# A nanobody against the helices of FliT

The starting design was a nanobody set against a helical surface of FliT, a flagellar protein from Shewanella. All structures and effects described here came from structure prediction, and binding was never measured.

Target sequence: MQHAEDARQLRQQISTLLKEMELAVANGQWQRIRALDKRMVQLLNVCNTPELQGLQQQLQPIIARQYRQLLGKIDTAKSELESKMRQHVSDKEGLEAYQASVDGRLW

Starting nanobody: QVQLVESGGGLVQAGGSLRLSCAASGSDLSDYIAGWYRQAPGKQRELVAAIADAGFAVYADSVKGRFTISRDNAKNTVYLQMNSLKPGDTAVYYCNLRDIDVNSGRQYWGQGTQVTVSS

Predicted structure:
């Protein structure tokens, strides 16, 4: 009876945490995602007992799918930021090349 | 100062296996997403696999089912088990640690380890 109530409460906490992580990603709240990830580690440690193995096995594929989506979105967001920074440098280099070529028009 | 040292690369025949290791010093792995990237000659560096502190991972489509990333925070080490290797896996493999916060500039790269897969 005690373990069934504990499992229900932990399932609800993990489900809420996953929803909060999804929302934080959608809103670009990356500092919040760091805190939520650490919270997930804490909850998974609580679930890592023989009495809660059934809960852990049931939740593992659900959490794994959400984390795959999270990690993919983080990688995409970082790549987009890095691409914008590279484009900015390329635009500056192109402007500098254009200014140099104005004195020696090729056509 | 955070340092990452990769090891375990080398020459292997197609169908073979290698296990890469990345030992971190100067910071705990638990503060970062750990990953492996690779770069073949003339190509852009690409993500191979990444793993969160919570232990869940993502993989490039080209390596799914063949490669497994893992982390051992107690040893401050990240691993890449590479099975069923193909010549197309030939590249320099880099270990990476990066902050989950996209806007943070905190990330670190290893010097790389060469993996060469012969036909």
């Amino acid at each position: 009876m005690q373990h069934a109530e504990d499992a229900r409460q932990l399932r609800q906490q993990i489900s809420t945490l996953l929803k909060e992580m999804e929302l934080a990603v959608a809103n670009g709240q990356w500092q919040r995602i760091r805190a939520l990830d650490k919270r997930m580690v804490q909850l998974l440690n609580v679930c890592n007992t023989p009495e809660l193995q059934g809960l852990q096995q049931q939740l593992q594929p659900i959490i794994a799918r959400q984390y795959r989506q999270l990690l993919g979105k983080i990688d995409t967001a970082k790549s987009e930021l890095e691409s914008k920074m590279r484009q900015h440098v390329s635009d500056k280099e192109g402007l500098e090349a254009y200014q140099a070529s104005v004195d020696g028009r090729l056509w | 100062q955070v340092q990452l040292v990769e090891s375990g690369g080398g020459l292997v025949q197609a169908g073979g296996s290698l296990r890469l290791s990345c030992a971190a010093s100067g910071s705990d792995l638990s503060d970062y997403i750990a990953g492996w990237y690779r770069q073949a000659p003339g190509k852009q560096r690409e993500l191979v696999a990444a793993i969160a502190d919570a232990g869940f991972a993502v993989y490039a489509d080209s390596v799914k089912g063949r490669f497994t990333i893992s982390r051992d925070n107690a040893k401050n080490t990240v691993y890449l088990q590479m099975n069923s290797l193909k010549p197309g896996d030939t590249a320099v493999y880099y270990c990476n640690l990066r902050d989950i916060d996209v806007n943070s500039g905190r990330q670190y790269w290893g010097q790389g380890t060469q993996v060469t897969v012969s036909s």

Residues were numbered sequentially along each chain, not by an antibody scheme. The binder's CDR2 lay against target Tyr67 and its neighbors, while CDR3 covered target Trp30, Ile33 and Ile74. Salt bridges joined binder Asp31, Arg98 and Asp99 to target Lys38, Asp75 and Arg34, respectively. Each variant was made from, and compared with, the template, meaning the best design so far.

## The CDR3 loop

Alanine in place of binder Gly105 was favored by the calculation and entered the template. Neither residue kept a steady contact with FliT, so contacts did not explain the gain. Alanine may have made the loop less flexible.

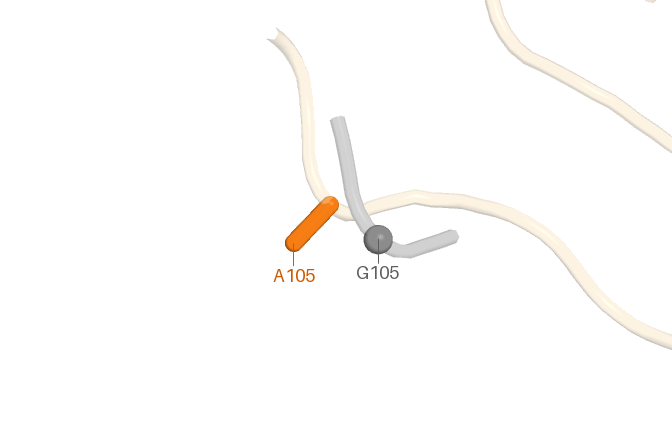
Alanine (orange) in place of Gly105 (gray), with no target residue (blue in other close-ups) near enough to draw. Only one of the repeated predictions is pictured each time, with dashes for its possible hydrogen bonds; the text counts only contacts that most of the models share.

Leucine in place of binder Asp101 was disfavored. It rested against target Trp30, Gln31 and Arg34 but could not keep the aspartate's salt bridge to Arg34. Binder Arg106 also came near that like-charged arginine, and binder Val102 lost a backbone hydrogen bond to target Lys78. These costs probably outweighed the added packing.

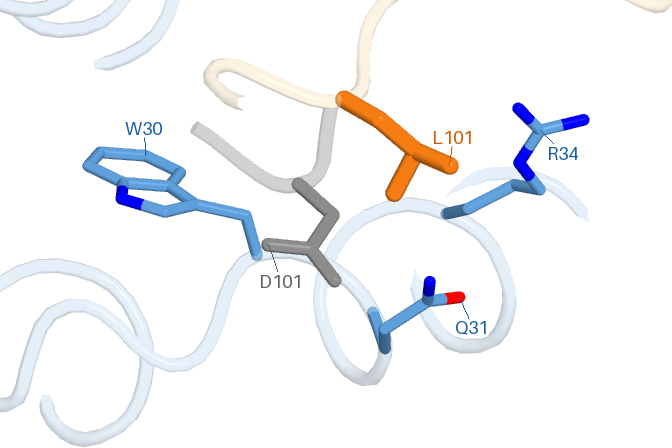
Leucine in place of Asp101, with target Trp30, Gln31 and Arg34.

## CDR2 at position 56

With methionine in place of binder Phe56, the predicted effect was strongly negative. The ring had nestled among target Leu44, Gln60, Ile63, Ala64 and Tyr67, and without it the nanobody could not be placed reliably. A flexible chain seemed a poor substitute for a broad, rigid ring.

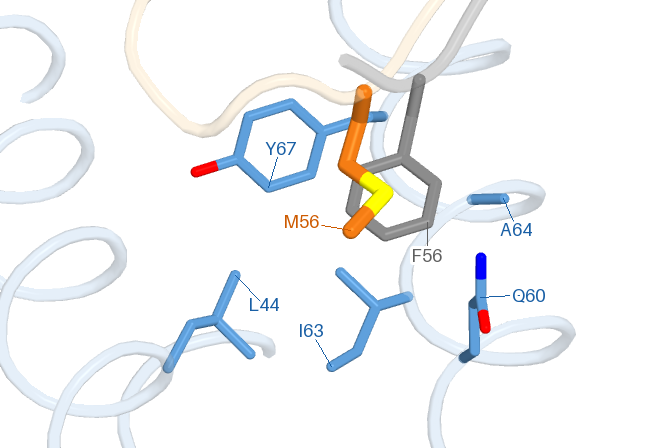
Methionine in place of Phe56, with target Leu44, Gln60, Ile63, Ala64 and Tyr67.

Isoleucine in place of Phe56 was far inferior by the score. No dependable binding mode emerged, suggesting that hydrophobicity alone did not satisfy this patch.

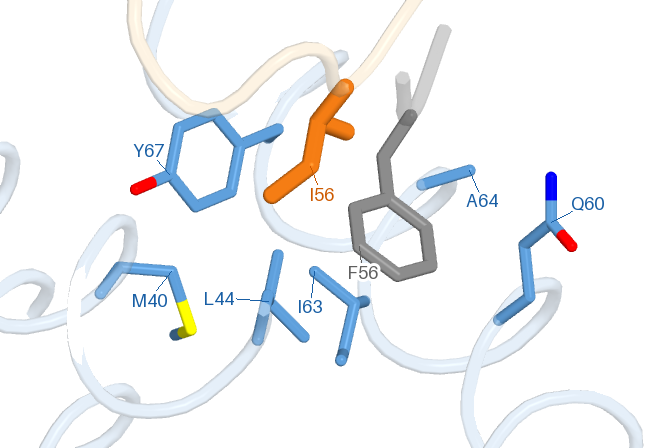
Isoleucine in place of Phe56, with target residues including Met40, Leu44 and Tyr67.

Aspartate in place of Phe56 was computed to be highly unfavorable. The binder's position was again uncertain. A short, charged side chain would presumably be costly to bury against this largely nonpolar surface.

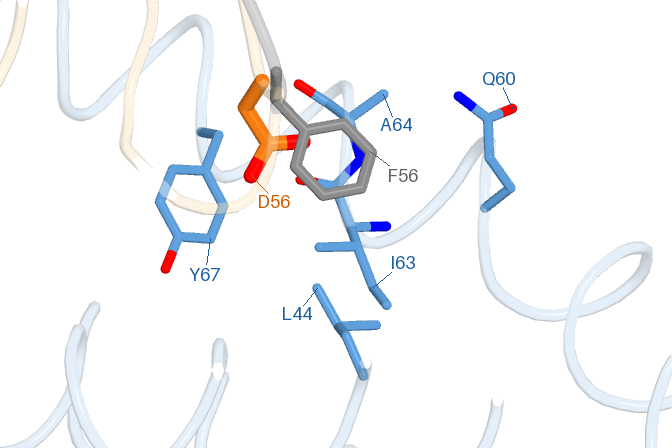
Aspartate in place of Phe56, laid onto the template's pose, with target Leu44, Ile63 and Tyr67.

## Around target Trp30, Arg34 and Tyr67

Tyrosine in place of binder Asn103 was neutral in the calculation and was not kept. Asparagine had only grazed target Trp30, whereas tyrosine leaned on both Trp30 and Leu81. Binder Ser104 lost its backbone hydrogen bond to target Lys78, perhaps canceling the benefit.

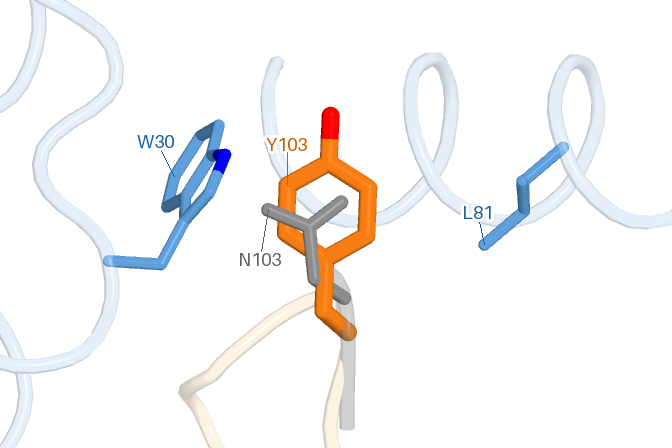
Tyrosine in place of Asn103, with target Trp30 and Leu81.

Glutamine in place of binder Ala52, in CDR2, was heavily disfavored. The alanine's methyl group had touched target Tyr67, and the variant gave no trustworthy complex. There may have been too little room for a longer, polar side chain.

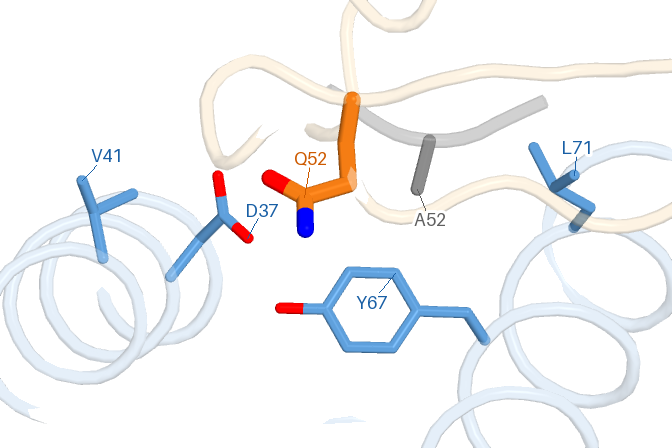
Glutamine in place of Ala52, with target Asp37, Val41, Tyr67 and Leu71.

Tyrosine in place of binder Asp99, in CDR3, had a large negative predicted effect. It removed a carboxylate that had paired with target Arg34, and the docking became uncertain. Either the missing charge or the added bulk could have been responsible.

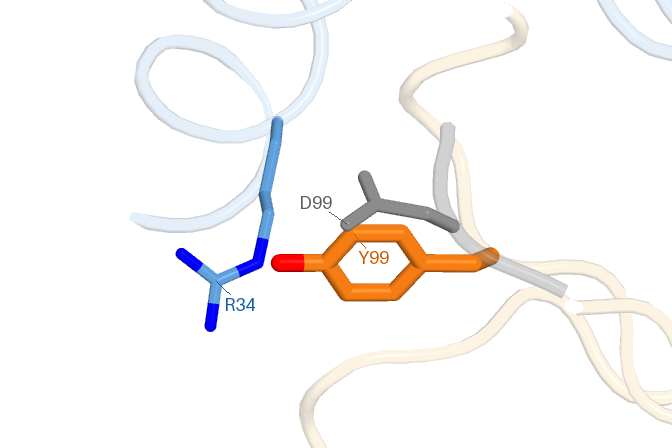
Tyrosine in place of Asp99, with target Arg34.

Phenylalanine in place of binder Ile100 was superior by the score and joined Ala105 in the template. Like isoleucine, it lay against target Ile33, Arg34, Asp37 and Ile74, so the ring probably filled the same site more completely. Binder Ala54 also gained contact with target Met40. The improvement came even though target Arg34 lost its salt bridge to binder Asp101 and had binder Arg106 close by.

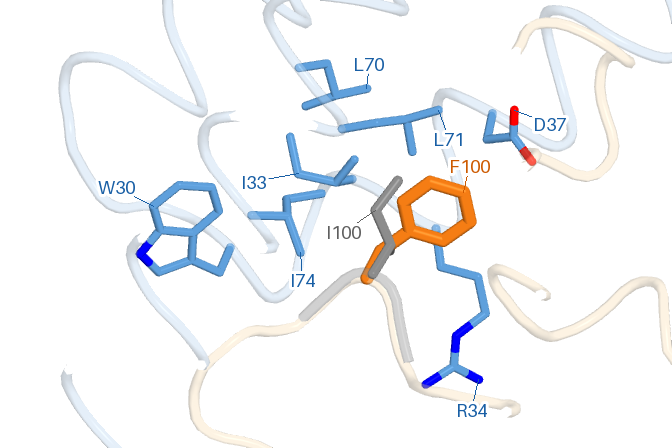
Phenylalanine in place of Ile100, with target residues including Ile33, Arg34, Asp37 and Ile74.

Arginine in place of binder Ala52 was computed to be very unfavorable. It traded contact with target Tyr67 for a salt bridge to Asp37 and packing against Val41. Neighboring CDR2 residues found new contacts, but binder Asp31, Ile33 and Leu47 lost theirs with target Lys38, Ile74 and Asp75, respectively. The long side chain apparently shifted the binder at a cost the new bridge could not repay.

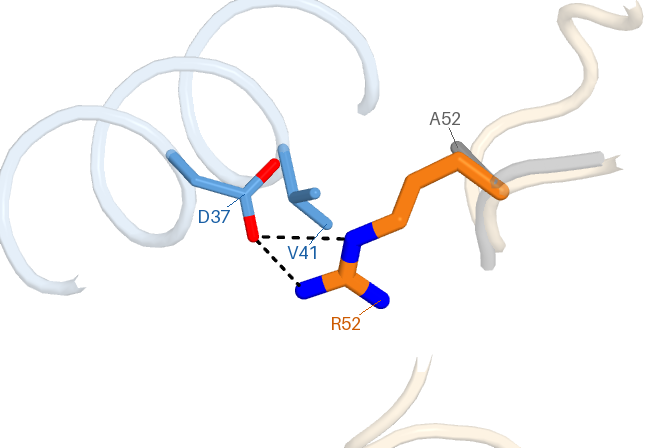
Arginine in place of Ala52, with the template laid onto the new pose beside target Asp37 and Val41.

## The nonpolar contacts of CDR2 and CDR3

Valine in place of binder Phe56 was strongly disfavored by the calculation. It still met target Ile63, Ala64 and Tyr67 but fell short of Leu44 and Gln60. Elsewhere, binder Asp101 gained a hydrogen bond to target Gln31, while binder Ile33, Leu47 and Gln107 lost contacts. Together with the earlier changes here, this pointed to a need for the ring's reach and shape.

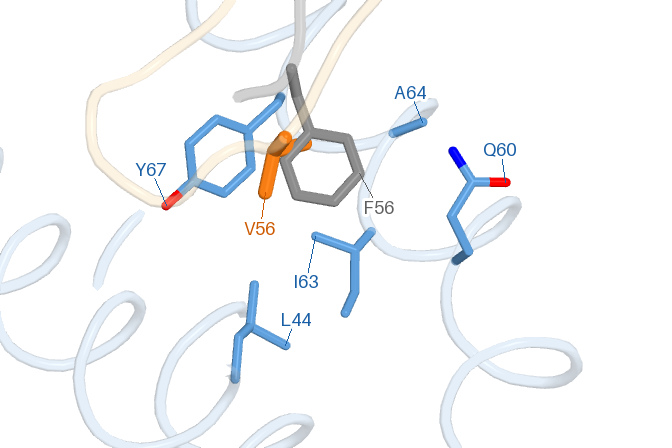
Valine in place of Phe56, with target Leu44, Gln60, Ile63, Ala64 and Tyr67.

Phenylalanine in place of binder Val102 scored as far inferior. The ring kept contact with target Trp30, Ala77 and Lys78 but exchanged Ile74 for Leu81. Hydrogen bonds from binder Tyr37 to target Asp75 and from binder Gln107 to target Glu82 also disappeared. The ring was probably too large to sit where valine had.

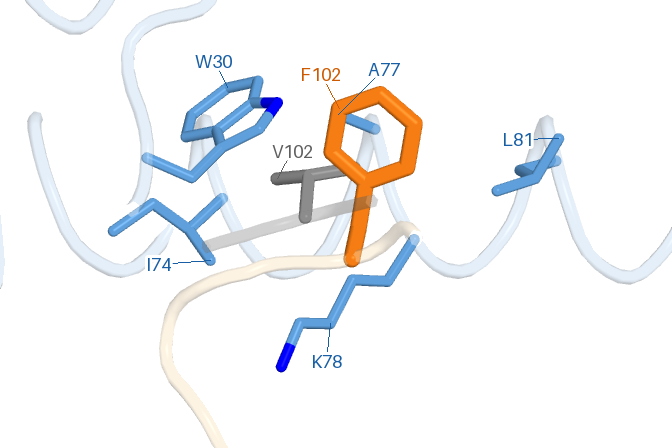
Phenylalanine in place of Val102, with target Trp30, Ile74, Ala77, Lys78 and Leu81.

For leucine in place of binder Val58, the predicted effect was positive, and the change was carried forward. Valine had touched target Arg68 and Leu71, whereas leucine touched only Leu71. The contacts alone did not account for the gain, though the leucines may have fitted together more snugly.

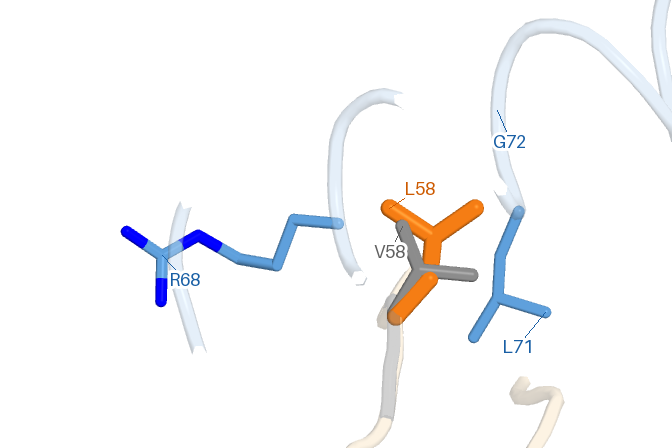
Leucine in place of Val58, with target Arg68, Leu71 and Gly72.

## Along target Arg34 and Lys38

Serine in place of binder Phe100 was sharply disfavored. With the ring gone from target Ile33, Arg34, Asp37 and Ile74, the prediction settled on no convincing arrangement. A small hydroxyl side chain likely left that site unfilled.

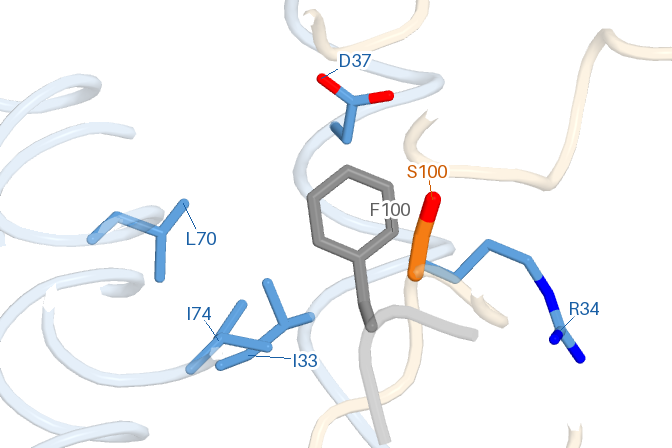
Serine in place of Phe100, laid onto the template's pose, with target Ile33, Arg34, Asp37 and Ile74.

Threonine in place of binder Asp31, in CDR1, left the score essentially unchanged, and the template kept aspartate. The salt bridge to target Lys38 gave way to packing against Arg34. Binder Phe100 gained contact with target Leu70, while binder Ala54 left target Met40 and binder Asp101 lost its backbone hydrogen bond to target Lys78. The Lys38 bridge thus appeared replaceable.

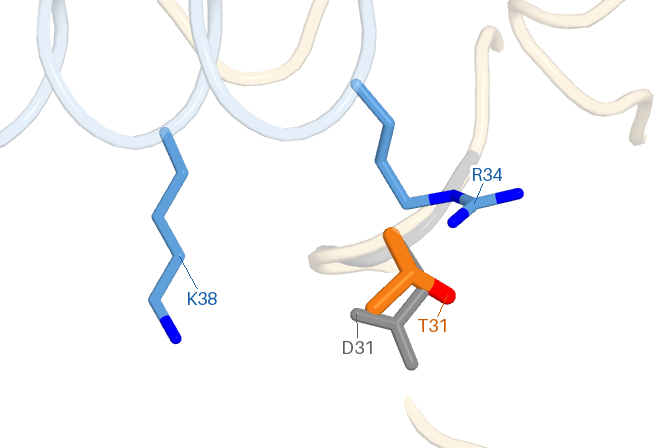
Threonine in place of Asp31, with target Arg34 and Lys38.

Arginine in place of binder Phe100 had a strongly negative predicted effect. The complex could not be modelled with confidence. Arginine offered bulk, but its charge was presumably ill suited to a site formed partly by target Ile33, Ile74 and the positive Arg34.

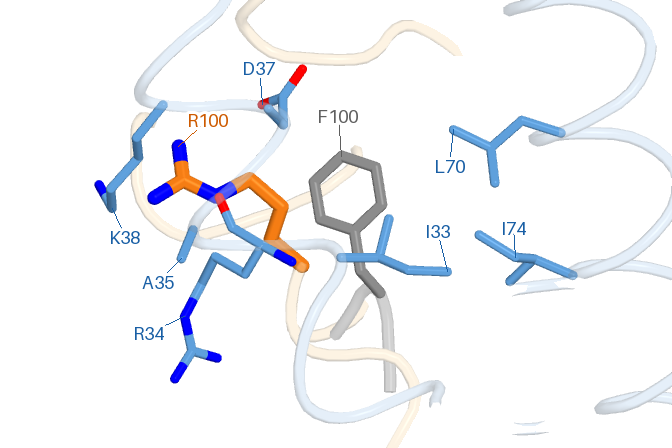
Arginine in place of Phe100, laid onto the template's pose, with target Ile33, Arg34, Asp37 and Ile74.

## Beside target Ile74 and Met40

Tyrosine in place of binder Val102 was inferior by the score. It stayed against target Trp30 and Ala77 and reached Leu81, but gave up Ile74 and Lys78. A new backbone hydrogen bond between binder Asp53 and target Asp37 did not make up the difference. Both aromatic replacements had lost Ile74, suggesting that this site suited a compact residue.

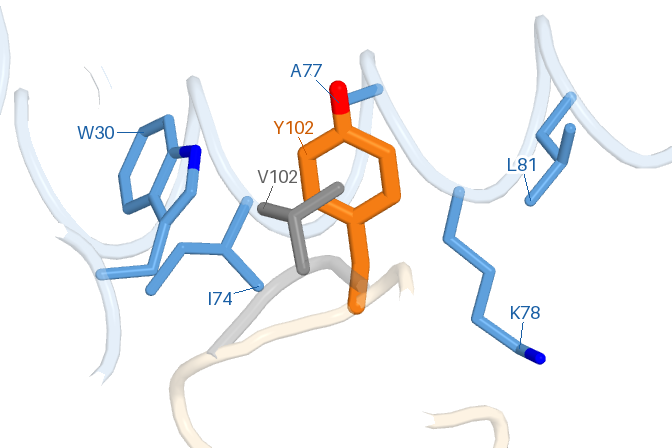
Tyrosine in place of Val102, with target Trp30, Ile74, Ala77, Lys78 and Leu81.

Isoleucine in place of binder Ala54 was computed to be highly unfavorable. Alanine had fitted against target Met40 and Tyr67, whereas the variant had no well-defined placement. The branched side chain may have crowded CDR2 away from the helices.

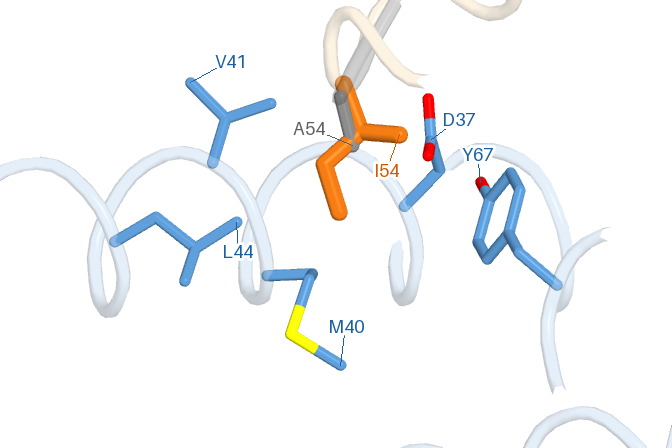
Isoleucine in place of Ala54, with target Asp37, Met40, Val41, Leu44 and Tyr67.

## The whole interface

The best design carried alanine in place of Gly105, phenylalanine in place of Ile100 and leucine in place of Val58. It was far superior to the start by the score, and its interface was predicted with confidence.

Final nanobody: QVQLVESGGGLVQAGGSLRLSCAASGSDLSDYIAGWYRQAPGKQRELVAAIADAGFALYADSVKGRFTISRDNAKNTVYLQMNSLKPGDTAVYYCNLRDFDVNSARQYWGQGTQVTVSS

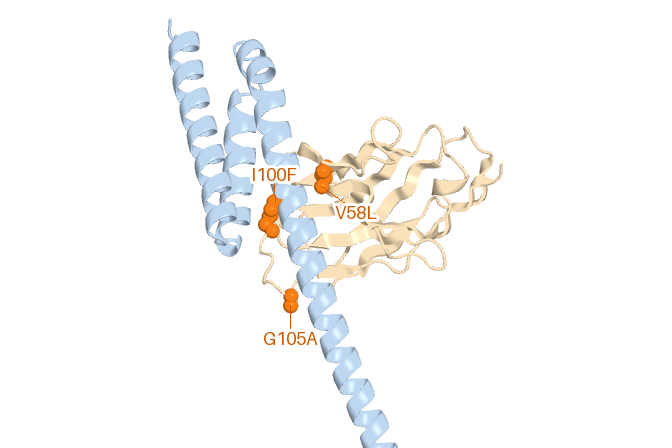
The final complex, with the target pale blue, the binder pale orange and the side chains that differ from the start as orange spheres.

The predictions favored a binder anchored by two phenylalanines: Phe56 against target Leu44, Ile63 and Tyr67, and Phe100 against target Ile33 and Ile74. Around these, they preferred leucine at binder position 58, compact valine at 102, and alanine at 52, 54 and the noncontacting 105. Aspartates at 99 and 101, near target Arg34, were favored over the bulkier neutral residues tried, while binder positions 31 and 103 each tolerated a change without benefit.

The calculations argued against nonaromatic residues at either anchor, larger side chains at 52 or 54, and rings at 102. An added contact, even a salt bridge, was no assurance of better predicted binding when existing contacts were lost along the way.